# Designing a nanobody against ribosomal protein bS6

The most distinctive feature of this site is a glutamate on a β-strand, an acid that invites a basic partner. The target is the small ribosomal subunit protein bS6 from Spirochaetaceae, part of the ribosome's small subunit. The binder is a nanobody, numbered sequentially along its chain.

Target sequence: MRTYEAACVFKAEEEKYQASREEVLKVLKELGAESIKEHDMAVRTLAYQIEGELQAHYLVFEFKMDPASAHQIEDRVKYFDDLLRILVTRQDD

Starting nanobody sequence: DVQLQASGGGSVQAGGSLRLSCVASQNILDLMSMGWYRQVPGSQRERVALIVANGGAYAGSVEGRFTISRDNAKNSIYLQMNNLKPEDSAVYYCRALLDGPYWGQGTQVTVSS

The two are predicted to dock like this:
């Protein structure tokens, strides 16, 4: 078990943000995430558009997970339409 | 590519204060995350503080003593460290996330009894 951070960029519309946030959280739980914390980074204006969006809701999940499972996160969420970007990093890397 | 320049470390006696600074090479509003981490030799780096929407998120061991802040005009973040203790002695790093993790060079903080 290592500490990971999943930096997520969601569509800013509240309903889409909440739904896609819940989908990512479900994947983290299915992959065995423990001690999940959410750090709300707020809605921000983007310096450049992502898929036509001028704003996005940034959120960092912090959790403990087995490294082999953590490497699967990006693949498991890659088709979530309302998740514009994700970056999974190990906290000590 | 993000370049980070950390400074402000030094030696102080217990109970003293230090302020760390980190200047980023690009607009910090474009970064996914910024924070301060520390490492004692032989240990993993640990997060000390993270910039969040409503101020900072802190490790329990420093809460109430350390304050993270940012100055968007200077592309900088700061760590105000008050009431320093010998166990706060470490190399302190600033870190940014963009397309991956980027680390500054460390700045040594040494707190003597």

The glutamate is the target's Glu5. In the starting model, the binder's Arg95 (CDR3) and Arg47 (framework) both formed salt bridges with it. Around it lay the greasy target residues Ala7 and Leu87, a strand carrying His39, Asp40 and Met41, and a loop ending in Asp92 and Asp93. Every structure and outcome here was computed, not measured, so experiments could tell a different story. Each design was compared with the parent sequence, the best design so far, and its swaps were kept only if it scored higher.

1. The first design made the swap A53L in CDR2. It scored far below the parent sequence and was dropped. Ala53 had paired backbone to backbone with the target's Asp40 and sat against Met41 and Ala42. With leucine, the model found no trustworthy placement, perhaps because the larger side chain crowded this close contact.

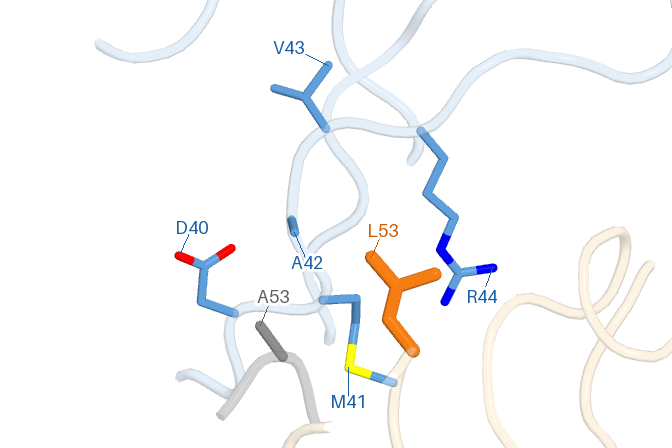
Close-up of A53L, with the old side chain in gray, the new one in orange and target residues including Asp40, Met41 and Ala42 in blue. In every panel, a dashed line is a polar contact in that particular model; only those that persist from model to model count as bonds in the text.

2. The next design carried D99L in CDR3. The swap was predicted to be strongly deleterious, and the parent stayed as it was. Asp99 had made only slight contact with the target's Arg85 and Leu87, and the leucine version gave no dependable pose. Losing a negative charge near Arg85 may have contributed.

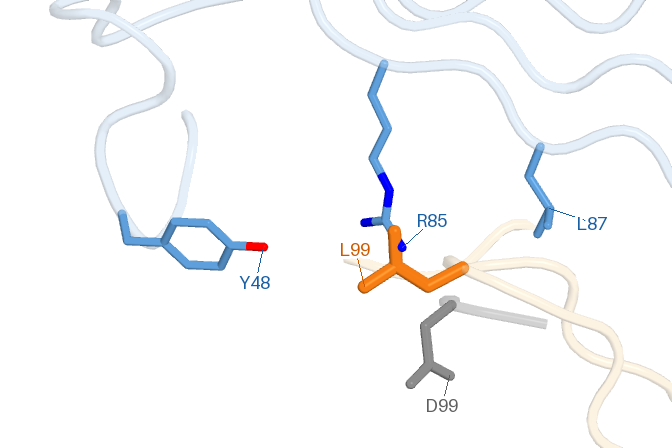
Close-up of D99L, with the target's Tyr48, Arg85 and Leu87.

3. L29D put an acid into CDR1. This design was far inferior by the score and was not kept. Leu29 had only grazed the target's Arg44, and the aspartate left the binder without a reliable position. The contacts do not explain this, since an acid near an arginine might have been expected to help.

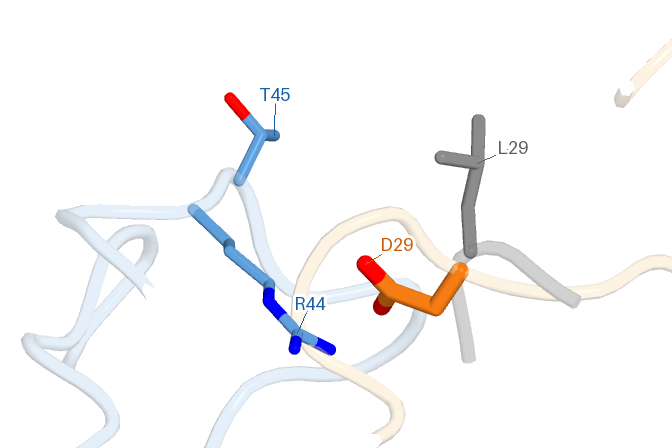
Close-up of L29D, with the target's Arg44 and Thr45.

4. M32Q, also in CDR1, was expected to reduce affinity greatly, so the methionine was retained. Met32 had rested on the target's Ala7 and Leu87, both nonpolar. With glutamine the predicted placement became uncertain, plausibly because a polar side chain suits such greasy surroundings poorly.

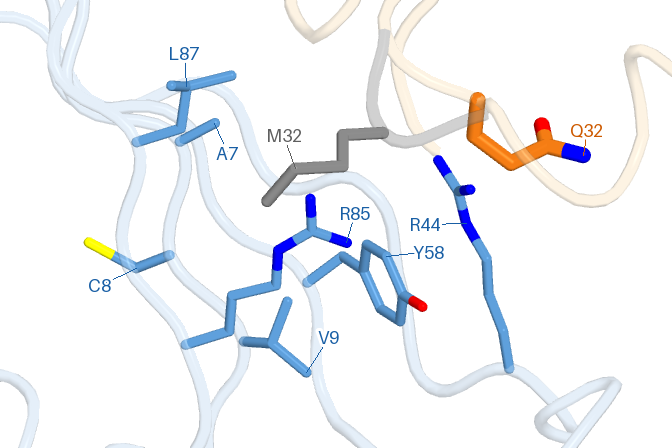
Close-up of M32Q, with target residues including Ala7, Tyr58 and Leu87.

5. V52E introduced a negative charge in CDR2. It was predicted to be very harmful and was rejected. Val52 had lain against the target's Met41, with Asp40 close by. No convincing pose emerged for the glutamate, and repulsion between the two acids is one likely reason.

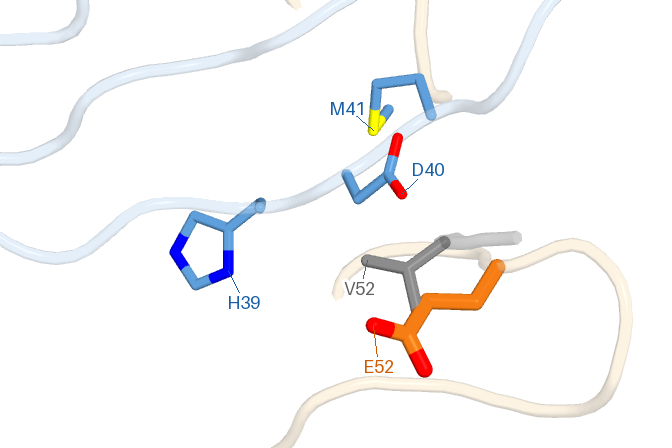
Close-up of V52E, with the target's His39, Asp40 and Met41.

6. At the same position, V52Y gave a design that also scored far below the parent, which therefore kept its valine. The contact with the target's Met41 was again the one at stake, and again the model could not place the binder with confidence. Tyrosine carries no charge, so its bulk is the likelier problem.

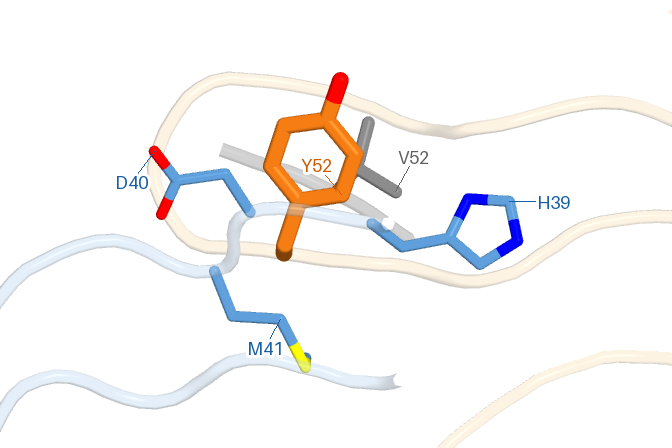
Close-up of V52Y, with the target's His39, Asp40 and Met41.

7. L31F exchanged one greasy CDR1 residue for a larger, aromatic one. It was predicted to be beneficial and was carried forward into the parent sequence. Residue 31 bonded through its backbone to the target's Arg44 both before and after the swap. The listed contacts therefore do not show where the gain came from.

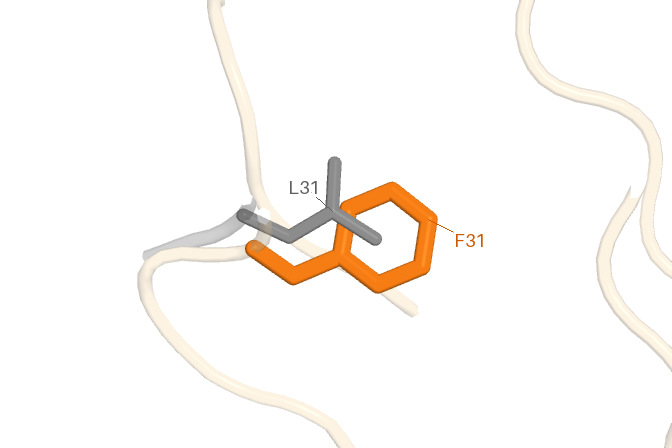
Close-up of L31F, where no target residue is close enough to be drawn.

8. L97Q, in CDR3, was tried on the Phe31 parent. The design was far inferior by the score and was discarded. Leu97 had packed against the target's Leu87, one greasy side chain on another. Glutamine left the pose unresolved, perhaps because its polar end was a poor match for that leucine.

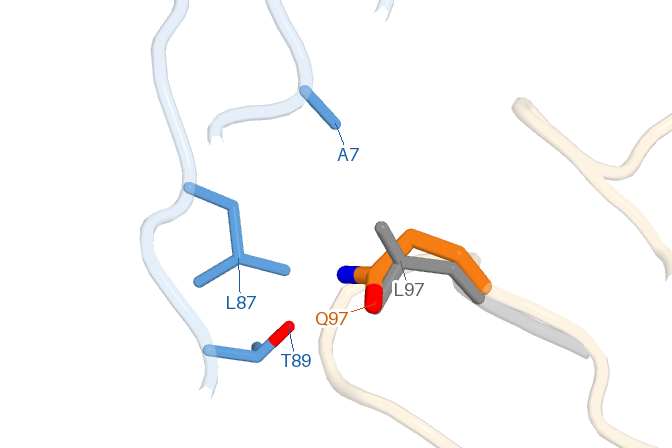
Close-up of L97Q, with the target's Ala7, Leu87 and Thr89.

9. L97F/D99E changed two CDR3 residues together. The pair was expected to reduce affinity severely, and neither swap was kept. Leu97 had covered the target's Leu87, while Asp99 had made slight contact with Arg85 and Leu87. The model lost its confident placement, but a double swap cannot show which change was responsible.

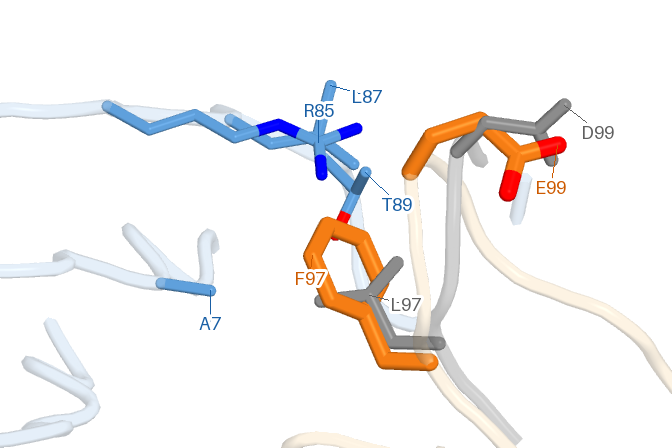
Close-up of L97F/D99E, with the target's Ala7, Arg85, Leu87 and Thr89.

10. V52A trimmed the CDR2 side chain. This design scored above the parent sequence, and Ala52 was carried forward. Val52 had packed on the target's Met41, whereas Ala52 only brushed Asp40 and Met41. Meanwhile the binder's Ala57 came to rest on His39. A smaller residue 52 may have let this part of CDR2 settle more comfortably.

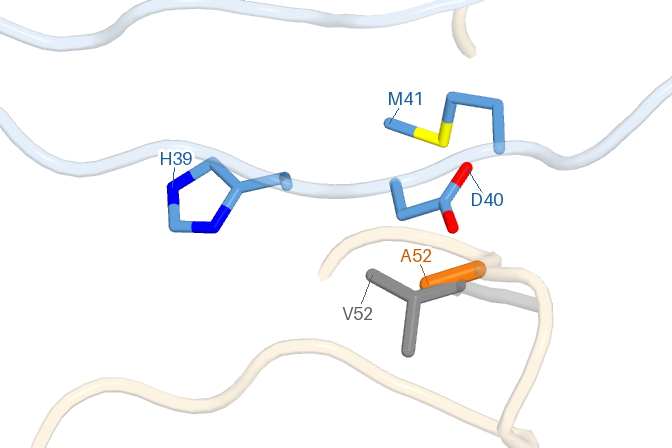
Close-up of V52A, with the target's His39, Asp40 and Met41.

11. A52T/P101A combined a CDR2 swap with one in CDR3. Together they were predicted to be helpful, and both entered the parent sequence. Thr52 made light contact with the target's His39, Asp40 and Met41. Pro101 had packed on Thr89, while Ala101 only skimmed Thr89 and Asp93. The contacts do not clearly explain the gain, nor can it be assigned to either swap.

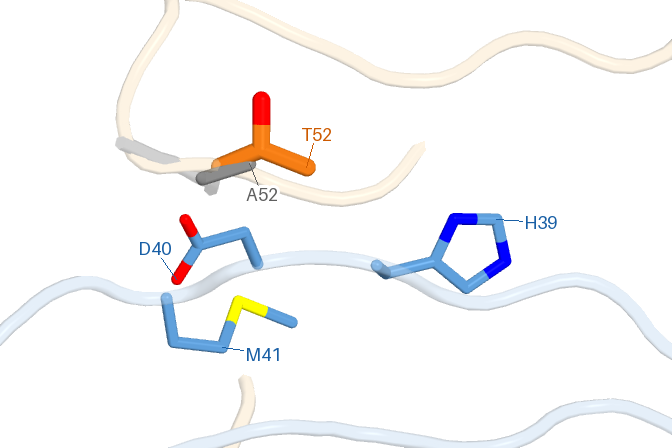
Close-up of A52T, from the A52T/P101A design, with the target's His39, Asp40 and Met41.

12. G55W placed the largest natural side chain on a CDR2 glycine. The swap was predicted to be highly deleterious and went no further. Gly55 had made no steady contact with the target, so no existing interaction was being replaced. The tryptophan yielded no settled pose, possibly because there was no room for its bulk.

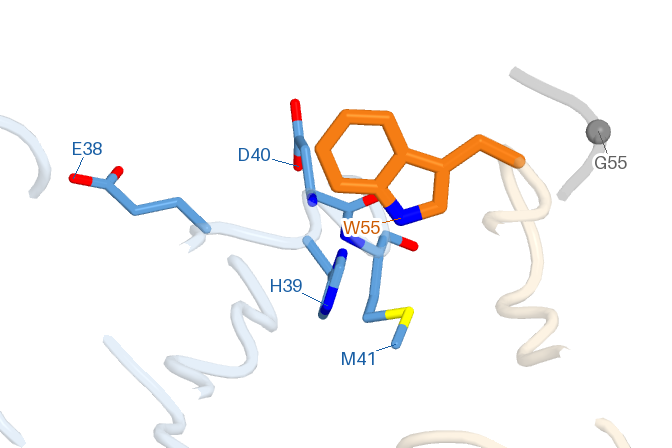
Close-up of G55W, with the target's Glu38, His39, Asp40 and Met41.

13. L50I/R95L altered CDR2 and CDR3 at once. The design scored far below the parent, and both swaps were dropped. Leu50 had packed on the target's His39. Arg95 had held a salt bridge to Glu5 and hydrogen bonds to Thr89 and the backbone of Arg90. Leucine cannot replace that charge, a plausible cause, although the pair does not isolate it.

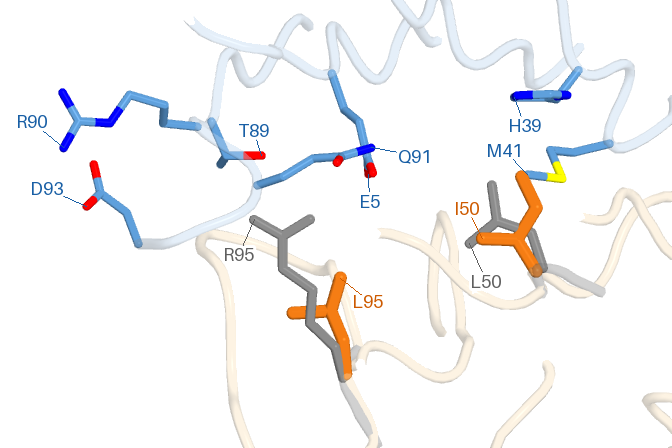
Close-up of L50I/R95L, with target residues including Glu5, His39, Thr89 and Arg90.

14. S33L enlarged a small polar residue in CDR1. It was expected to reduce affinity by a wide margin, so Ser33 remained. Leu33 did gain packing on the target's Met41 and Tyr58. However, the neighboring Met32 gave up Tyr58 and Leu87 for Val9 and Arg85, and Phe31 lost its backbone bond to Arg44. The added bulk probably displaced better contacts.

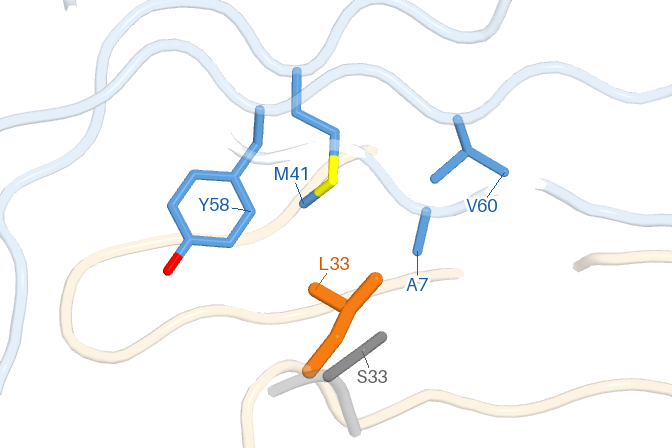
Close-up of S33L, with the target's Ala7, Met41, Tyr58 and Val60.

15. L98E put an acid in CDR3. It was predicted to be extremely harmful and was abandoned. Leu98 had hardly met the target's Leu87. Glu98 made many more contacts, with backbone bonds to Tyr48 and Arg85, packing on Ile50 and Tyr58, and a hydrogen bond to Tyr58. Yet the whole binder had moved to a different pose, so these gains came at the expense of the original arrangement.

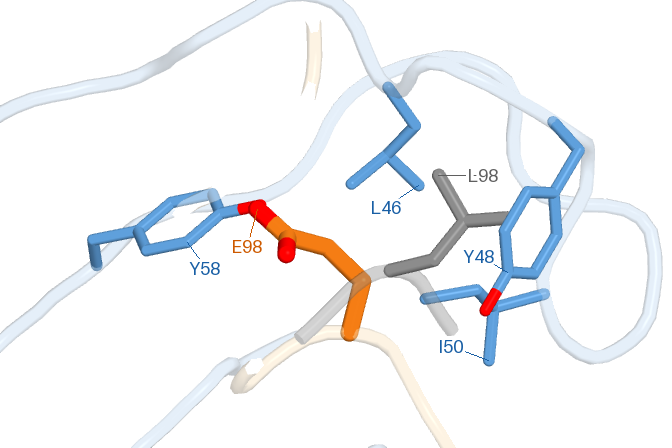
Close-up of L98E, with the target's Leu46, Tyr48, Ile50 and Tyr58.

16. L97Y returned to the CDR3 leucine. The design was inferior by the score, though not drastically, and the leucine stayed. Tyr97 still packed on the target's Leu87 and added contacts with Glu5 and Ala7, plus hydrogen bonds to Glu5 and Thr89. On contacts alone it looked richer, so they do not explain the loss.

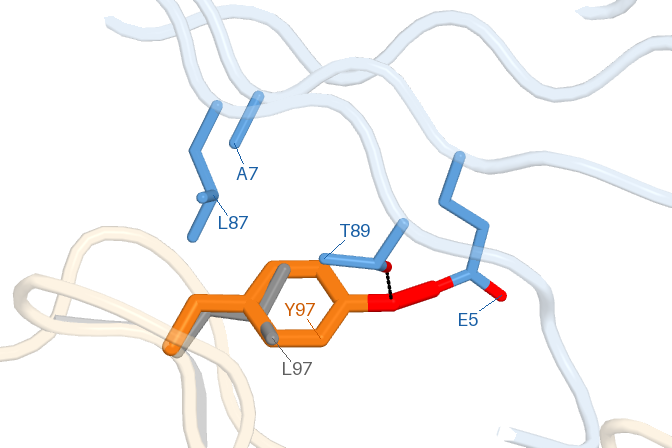
Close-up of L97Y, with the target's Glu5, Ala7, Leu87 and Thr89.

17. T52L gave CDR2 a larger, greasy side chain. It scored far below the parent sequence, which kept its threonine. Leu52 packed on the target's His39, and the binder's Arg47 gained a salt bridge to Glu5. In exchange, Ala53 lost its backbone pairing with Asp40, perhaps because the bulkier neighbor pushed the loop away.

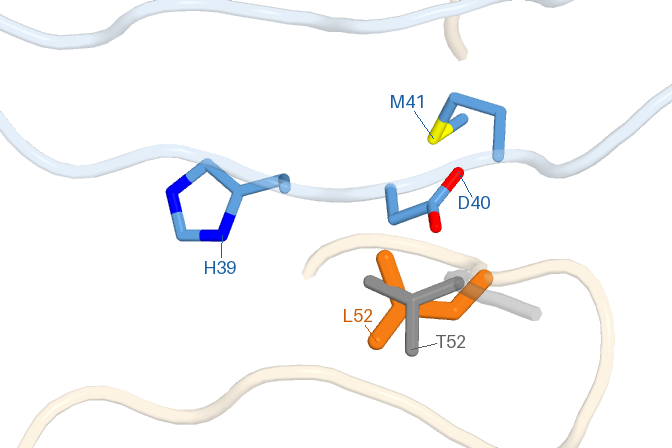
Close-up of T52L, with the target's His39, Asp40 and Met41.

18. R95I tested the CDR3 arginine on its own. The swap was predicted to be severely deleterious, and Arg95 was retained. The arginine had bridged to the target's Glu5 and bonded to Thr89 and the backbone of Arg90. Isoleucine has no charge or hydrogen-bonding group in its side chain to replace these, which may be why no secure pose remained.

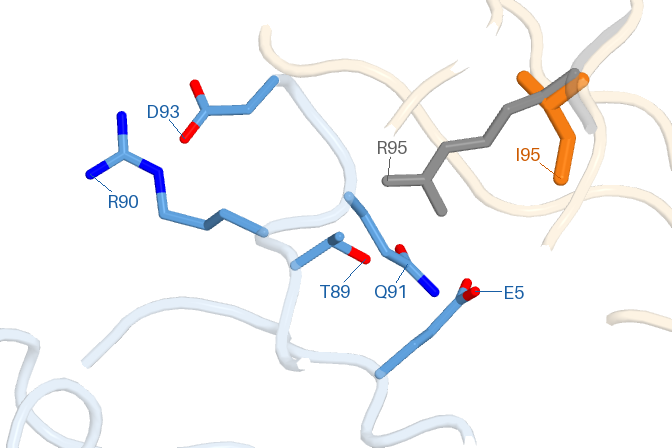
Close-up of R95I, with target residues including Glu5, Thr89 and Arg90.

19. T52A/G55W made two CDR2 swaps together. The design was expected to bind far more weakly than the parent, and neither change was kept. Thr52 had touched the target's His39, Asp40 and Met41 only lightly, and Gly55 had no steady contact. The pose again became unreliable. Tryptophan's bulk is the likelier culprit, though the pair alone cannot prove it.

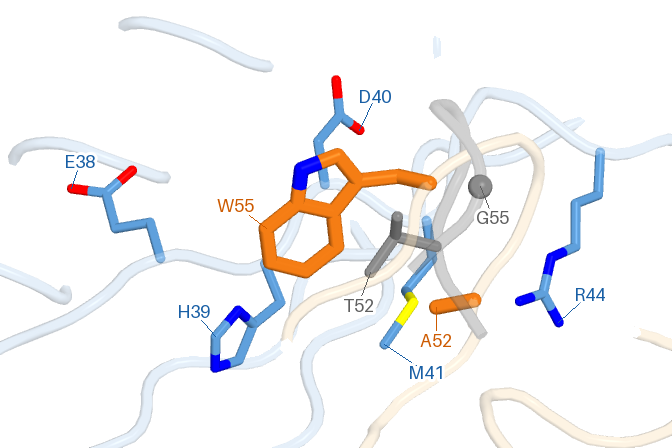
Close-up of T52A/G55W, with target residues including His39, Asp40 and Met41.

The overall best was therefore design 11, which carries L31F, V52T and P101A relative to the start. It is predicted to be far superior to the starting nanobody.

Final nanobody sequence: DVQLQASGGGSVQAGGSLRLSCVASQNILDFMSMGWYRQVPGSQRERVALITANGGAYAGSVEGRFTISRDNAKNSIYLQMNNLKPEDSAVYYCRALLDGAYWGQGTQVTVSS

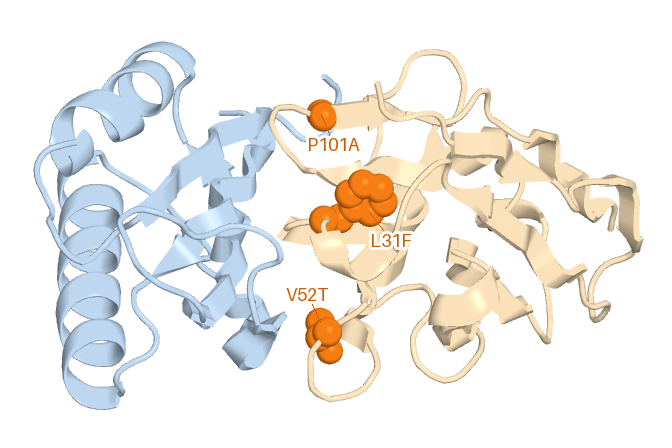
The whole final complex, with the target in pale blue, the binder in pale orange and the side chains that differ from the start as orange spheres.

What does this target want from a binder? The predictions favor a basic residue facing Glu5. Arg95 fills that role, and replacing it with isoleucine alone was heavily penalized. Arg47, never swapped, adds a salt bridge to Glu62 in the final model.

Beside these charges, the predictions favor greasy side chains against Ala7, Tyr58 and Leu87. Met32 was preferred to glutamine. Leu97 was preferred to glutamine and tyrosine, and the phenylalanine version failed only in company with D99E.

Along His39, Asp40 and Met41, CDR2 should stay slim. Alanine beat valine at position 52, and threonine was accepted alongside P101A, while glutamate, tyrosine and leucine all fared badly. Ala53 should remain small to keep its backbone pairing with Asp40, and Gly55 should not become tryptophan. In CDR1, phenylalanine at 31 is favored for reasons the contacts leave open, and Ser33 is better left small.

The broader caution is that extra contacts did not guarantee a better prediction. Several designs gained them and still lost ground, most clearly when the original pose or a neighbor's bond was disturbed.